Designing a nanobody against a Pseudoalteromonas DUF3019 protein

This site on a DUF3019 domain-containing protein from an unclassified Pseudoalteromonas poses a problem of mixed chemistry. Loops rich in serine and glutamine lie beside strands bearing aromatic, acidic and basic side chains. A binder has to cover the nonpolar surface while giving partners to the polar groups it buries.

Target sequence: MTKIMKIKKINNKNIITSLIAMVILFSTKLYAEPNEAILTLEVDPEQCVSIVQGDDCYVDVKISWLSKKSHDYCLFTSQQSKPLQCWNNLAQGQLTKEFVSNENITFYLKRNPSKKIVAEEVLEMAWVYKNNGRSHASWRMF

Starting nanobody (VHH, 113 residues): EVQLVESGGGVVQPGGSLRLSCVASRITVDDSVMAWYRQTPGNQRDWLATIIIDDHIIYADSVKGRFTVSRDNAKNTVYLQMNSLRPEDTALYYCRDKDNKYWGQGTLVTVSS

A model of the two together, with the target as the first chain:
């Protein structure tokens, strides 16, 4: 398992600024295996924040992907079986769409015809106040 | 109309195991995004796991490593294997067809000594 990636989440709270982090991410994702053709799958924003836990969160999300070589790709979510969009013989793609959810949405990119999942990213649902009816507010800030 | 029937709930001691079944009618579980949820009284349903086409499975952090989802396409059934059960796993467990937005009626799991 090649991954230096975890570093990455590693204590990088204050260490890595912008451009260097992007270079490291590209490097670690790319020197793996022939089946690791995807350079990036980005979900922007990475979180959707609602006021109260469990409420539907509404967000316009831009999903972008880039690969080393052109292939047929389809983008899927954990919410439905049908793809959101497919691209034929392309090395990059982008989709912007509104999502409404109270649970995390996983996006994953499949390469055709093999149907192999080649990248995966999560839109995280977060909240300011926990929905437990207590006087103590408990919340998750990003 | 889609029907989802959960079964396999019951009473177990902490540390025990149960396997829940969700038998589907009028859909094919192989072609659907299926998920497991649970609900305690007075609370919203909590998502536990989703099985996507081609048997890729996503778990909630709270159950990862203890719960396993699988399916048997010949029986048109999705399973939730629950191991190392804890009292806080006590809940009504639901199966959902996320494509058609149908819920089962639930099966009760009680974990108590």

All structures and binding effects here are computed, not measured. Numbering runs sequentially along each chain and follows no antibody scheme. Each mutant is made from, and compared with, the best design so far, called the template. Mutations are always in the binder.

Mutant 1. D54→H and I58→W change CDR2, where D54 forms a salt bridge with target K110 and I58 rests against target T106. The pair is predicted to strengthen binding and becomes the template. The binder settles differently, with H54 against target K115. W58 covers target T106, Y108 and E120 and hydrogen-bonds to E120. The indole's broad face and NH donor plausibly suit this mixed surface, though the two mutations' shares are not separated.

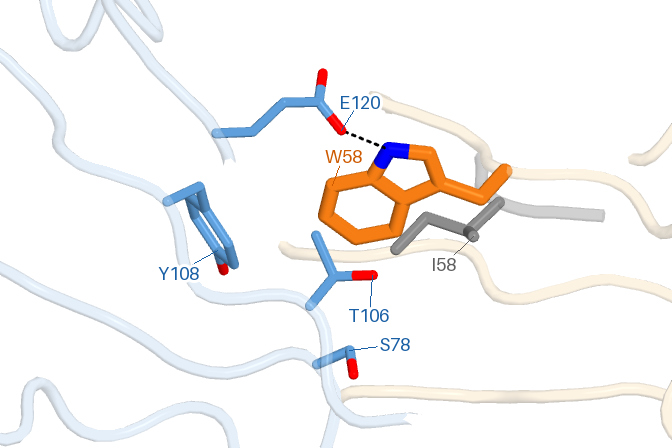
I58→W beside target T106, Y108 and E120, with the old side chain gray, the new one orange and target residues blue. Dashes in these pictures mark polar contacts in a single prediction; some don't hold up in repeat predictions, and the text doesn't count them.

Mutant 2. D31→L replaces a CDR1 residue whose backbone hydrogen-bonds to target S81, and H54→R replaces the ring against target K115. Together they make the modelled binding much worse. L31 only grazes target S81, R54 finds no lasting partner, and binder I53 also loses S81. An arginine may be repelled by target K110 and K115, but the leucine could contribute too.

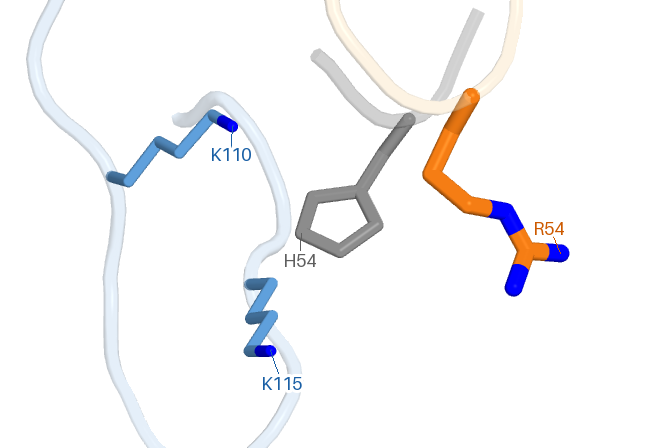
H54→R with target K110 and K115.

Mutant 3. S32→H alters a CDR1 residue that just brushes target S81. In silico, affinity improves over the template, and H32 is carried forward. The histidine touches target S81 as lightly as the serine does, so the contacts do not explain the gain.

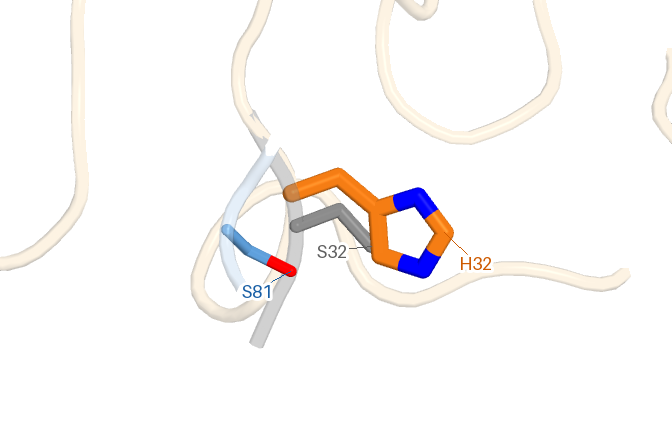
S32→H with target S81.

Mutant 4. V33→N replaces the CDR1 valine lying against target Q80 and S81, while W58→R replaces the indole over target T106, Y108 and E120. With both in place, binding is expected to fall sharply. No reliable binding arrangement emerges, so the new contacts are unknown. Exchanging two largely nonpolar side chains for polar ones may remove too much packing.

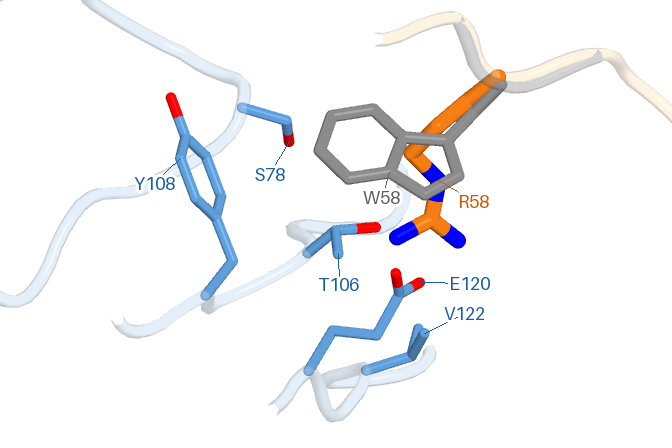
W58→R laid onto the template's pose, with target S78, T106, Y108 and E120.

Mutant 5. D99→Y changes the CDR3 aspartate that nestles against target Q80 and S81 and hydrogen-bonds to both the backbone and side chain of S81. This single mutation is predicted to weaken binding greatly, and the binder cannot be placed with confidence. A compact carboxylate can accept hydrogen bonds from a loop at close range, and a bulky phenol probably cannot reproduce that fit.

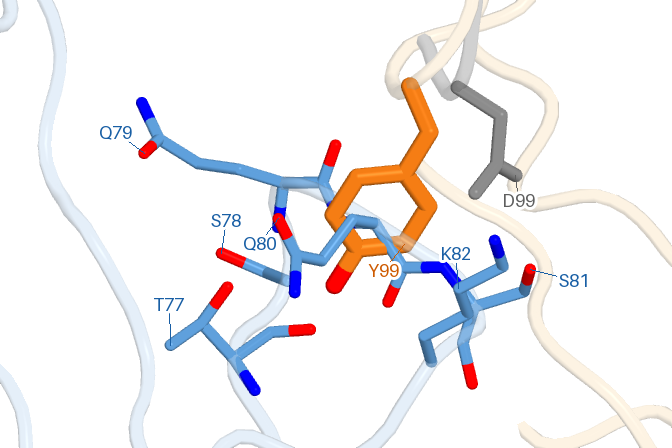
D99→Y laid onto the template's pose, with target Q79, Q80, S81 and K82.

Mutant 6. H54→T removes the ring touching target K115, and D99→Q replaces the aspartate bonded to target S81. The computed binding is far worse, with no dependable model of the complex. Glutamine can form hydrogen bonds but is longer and uncharged, so polarity alone may not suffice at binder position 99. The threonine leaves that inference uncertain.

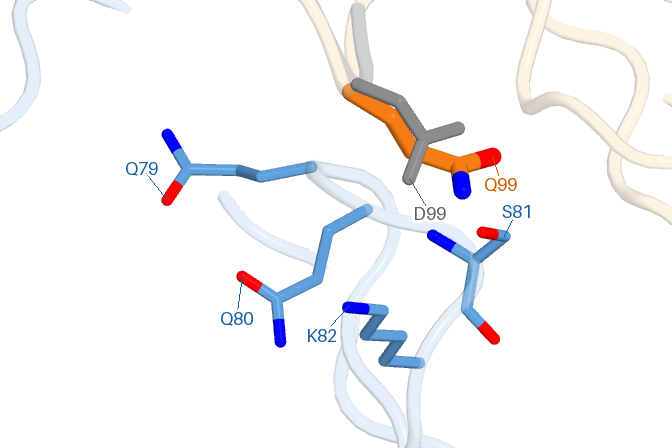
D99→Q laid onto the template's pose, with target Q79, Q80, S81 and K82.

Mutant 7. D31→H and D99→Y change two residues that hydrogen-bond to target S81, and I52→G removes a CDR2 side chain resting on target Y108. Predicted affinity drops steeply, and the binder's placement is again uncertain. D99→Y alone does as much in mutant 5, so little can be learned about the other two mutations.

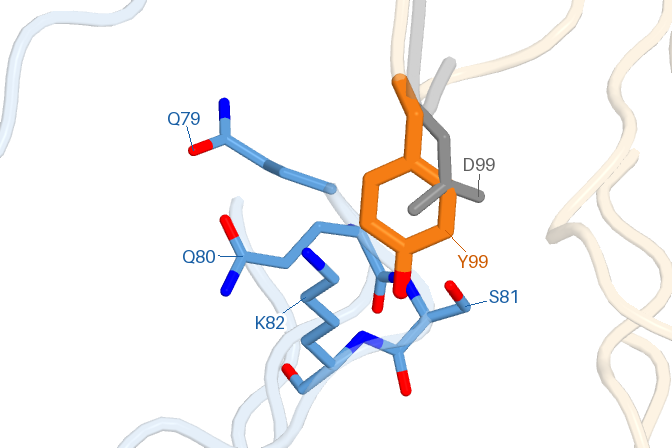
D99→Y laid onto the template's pose, with target Q80, S81 and K82.

Mutant 8. I53→F enlarges a CDR2 residue that sits against target S81. Binding is expected to decrease greatly. F53 reaches target F76, Y108 and K110, but binder H54 loses target K115, binder W58 loses its packing against target E120, and framework Q44 loses a hydrogen bond to the backbone of target Q53. The ring appears to gain its contacts by unsettling the rest of the interface.

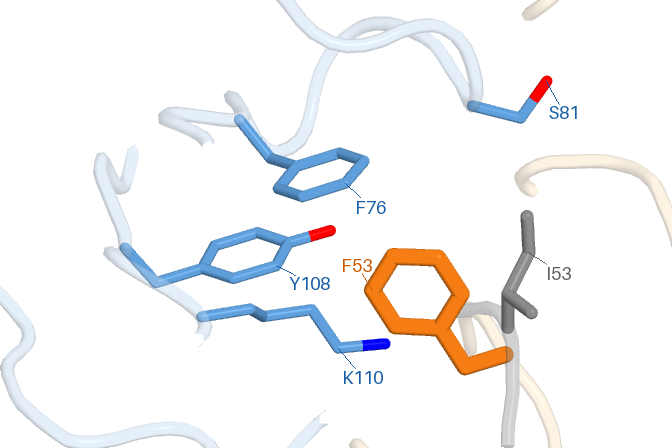
I53→F with target F76, S81, Y108 and K110.

Mutant 9. I53→V shortens the same side chain, next to target S81, by one carbon. Binding is predicted to stay about the same, and the template keeps I53. V53 makes only glancing contact with target S81 and K110. A modest, branched aliphatic side chain seems to be enough here.

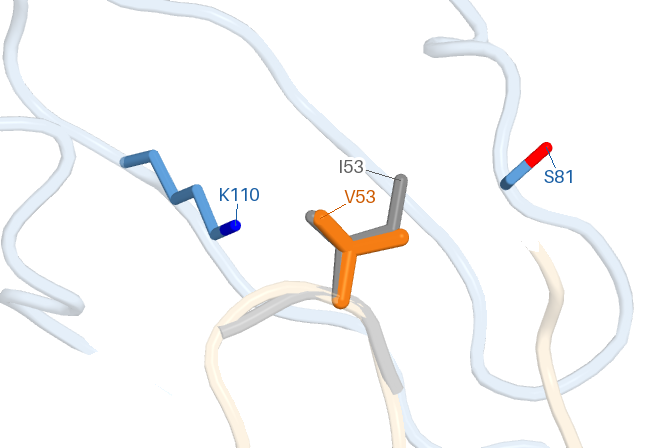
I53→V with target S81 and K110.

Mutant 10. H32→Y and the CDR3 mutation R96→G replace residues in light contact with target S81 and E103, respectively, while I52→L reshapes the side chain on target Y108. The three make the modelled binding much worse and leave no trustworthy pose. Altered packing or a more flexible CDR3 could be responsible, but no one mutation can be blamed.

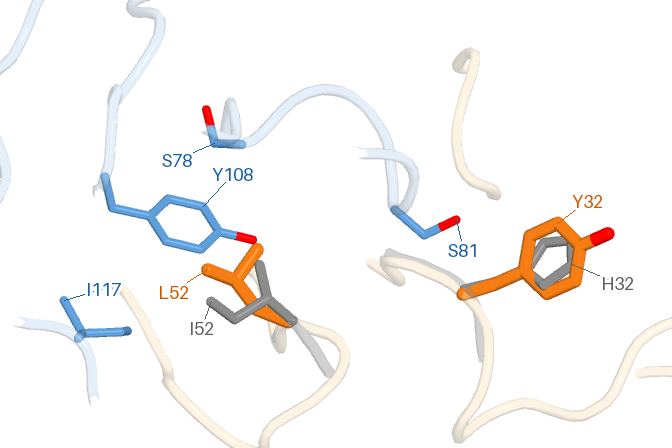
I52→L and H32→Y laid onto the template's pose, with target S78, S81, Y108 and I117.

Mutant 11. R96→H replaces the arginine that skims target E103. In silico, affinity is on par with the template, which keeps R96. H96 has no persistent target contact, and two hydrogen bonds disappear: binder D31 to target S81, and binder K98 to the backbone of target S78. Neither these bonds nor the arginine seems essential in this template.

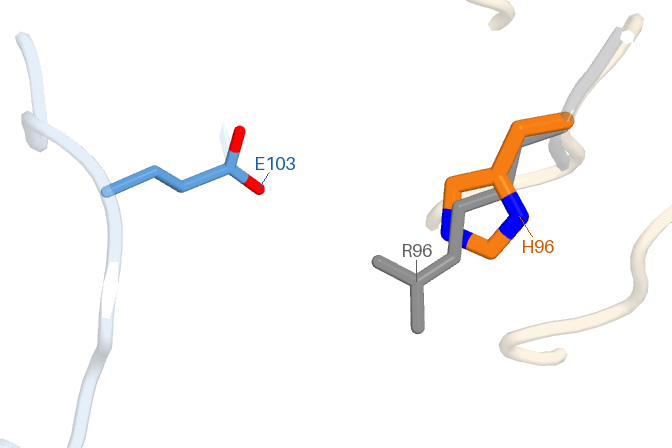
R96→H with target E103.

Mutant 12. D31→T and I53→T change two neighbours of target S81. K98→T replaces the CDR3 lysine that forms a salt bridge with target E103, lies along Q79 and hydrogen-bonds to the S78 backbone. Binding is expected to decrease. In a changed pose, T31 keeps the backbone bond to target S81, T53 hydrogen-bonds to target K110, and T98 retains only target Q79. The lost salt bridge is a plausible cause, although it is not isolated.

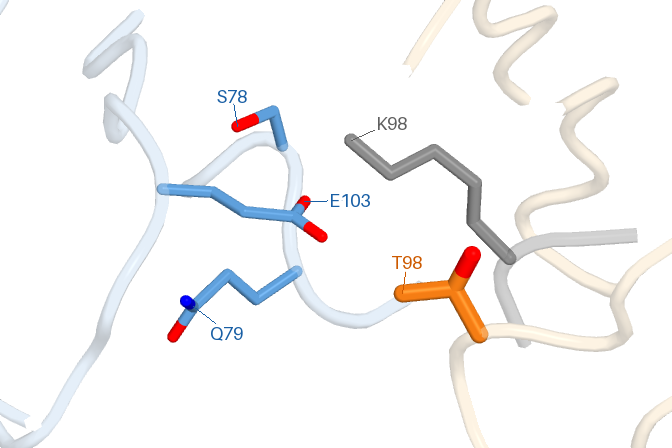
K98→T with target S78, Q79 and E103.

Mutant 13. H54→P removes the imidazole at target K115, W58→I removes the indole over target T106, Y108 and E120, and K98→Q neutralizes the partner of target E103. The combination is predicted to weaken binding greatly. P54 has no stable contact, I58 reaches only target T106, and Q98 merely brushes target S78 and Q79. Binder Q44 and I53 lose contacts too. A hydrogen bond gained between binder H56 and target E120 apparently cannot offset so many losses.

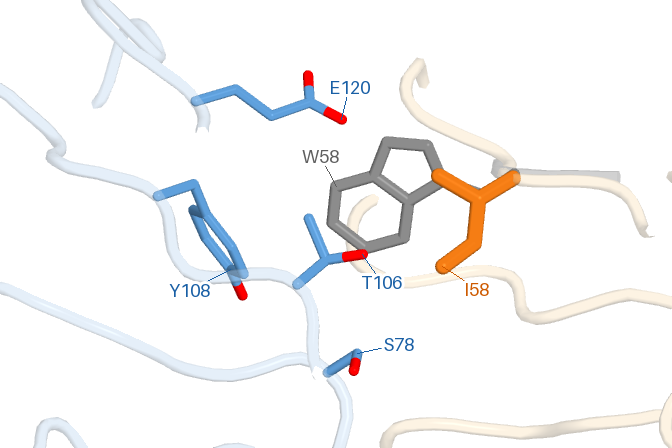
W58→I with target S78, T106, Y108 and E120.

Mutant 14. W58→R, now alone, replaces the tryptophan spanning target T106, Y108 and E120. It makes the computed binding far worse. R58 forms a salt bridge with target E120, binder H56 gains a hydrogen bond to that same glutamate, and binder I52 meets target S78. The packing over target T106 and Y108 is gone, however, which suggests that covering these strands matters more than pairing an exposed charge.

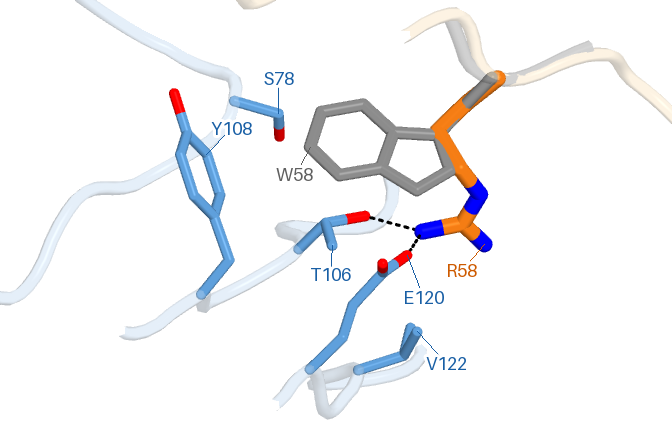
W58→R with target T106, Y108 and E120.

Mutant 15. I52→N changes the residue on target Y108, H54→W changes the one on target K115, and K101→G removes a CDR3 side chain with no consistent target contact. Predicted affinity improves, and all three enter the template. As the binder repositions, N52 hydrogen-bonds to target Y108, W54 lies against target F76, Y108, K110 and K115, and G101 stays out of contact. Binder W58 trades packing against target E120 for I117, and binder K98 moves its hydrogen bond from target S78 to Q79. An indole suits aromatic rings and lysine side chains alike, and may reach this patch more comfortably from position 54 than phenylalanine does from 53. No mutation here is tested alone.

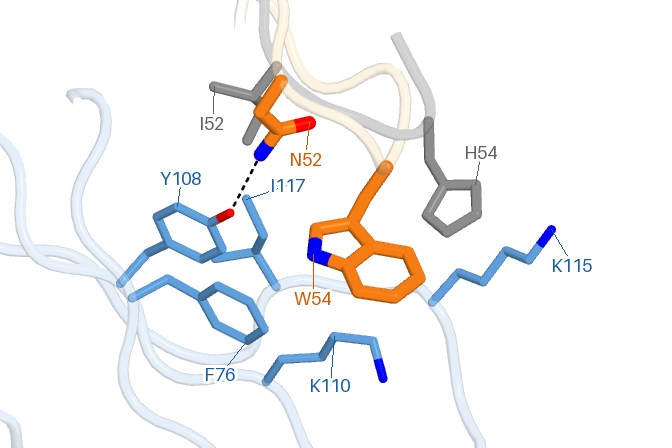
H54→W and I52→N with target F76, Y108, K110 and K115.

Mutant 16. N52→I removes the hydrogen bond to target Y108, and W54→P removes the ring on target F76, Y108, K110 and K115. W58→I replaces the ring that now covers target S78, T106, Y108 and I117 and bonds to E120. Binding is expected to decrease sharply. I52 touches target S78 and Y108, but P54 keeps only target K110 and I58 only target T106. Binder I53, H56 and K98 gain hydrogen bonds, while K98 loses its bond to target Q79. The shrunken aromatic coverage is the likeliest explanation.

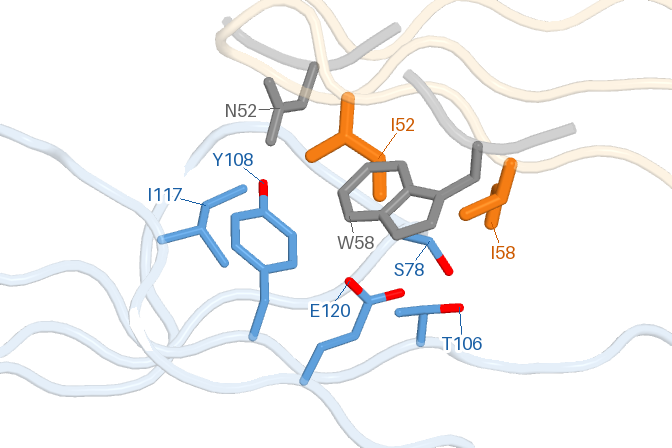
W58→I and N52→I with target S78, T106, Y108, I117 and E120.

The best design overall is mutant 15, which carries S32→H, I52→N, D54→W, I58→W and K101→G relative to the start. It is predicted to bind far better than the starting nanobody, and its interface is modelled with confidence.

Final sequence: EVQLVESGGGVVQPGGSLRLSCVASRITVDDHVMAWYRQTPGNQRDWLATINIWDHIWYADSVKGRFTVSRDNAKNTVYLQMNSLRPEDTALYYCRDKDNGYWGQGTLVTVSS

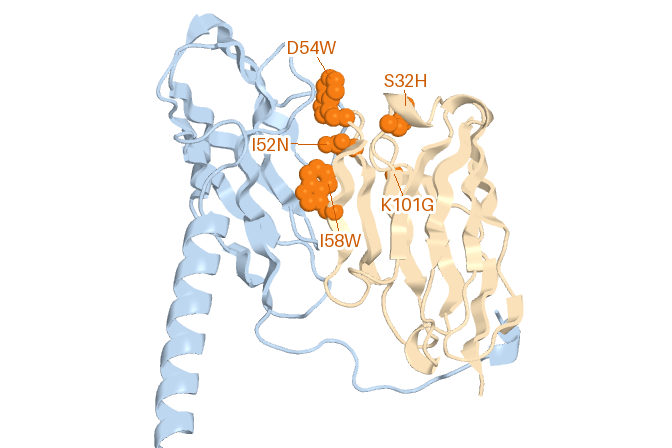
The final complex, with the target pale blue, the binder pale orange and the side chains that differ from the start as orange spheres.

On the target's strands, the predictions favor broad aromatic side chains from CDR2. Binder W58 covers target T106, Y108 and I117 and hydrogen-bonds to E120. Binder W54 covers target F76, Y108 and the two lysines, with binder N52 as a polar partner for Y108, although these two are supported only as part of a combination. Binder position 53 does best with isoleucine or valine.

On the target's loops, the predictions favor keeping binder D99 as a short hydrogen-bond acceptor at target S81, with binder V33 alongside. Target E103 is met by a hydrogen bond from binder Y37 and salt bridges from binder K98 and R96, though R96 tolerates histidine in an earlier template. Binder H32 helps for reasons the contacts do not show. Framework P41 and L108 touch the target's W139 and F142 region, but their value is untested.

The clearest things to avoid, each predicted to be very costly alone, are tyrosine at binder position 99, phenylalanine at 53 and arginine at 58. Combinations that shorten K98 or put arginine, threonine or proline at 54 also fare poorly. In these models, a new salt bridge or a few extra hydrogen bonds do not make up for lost aromatic packing.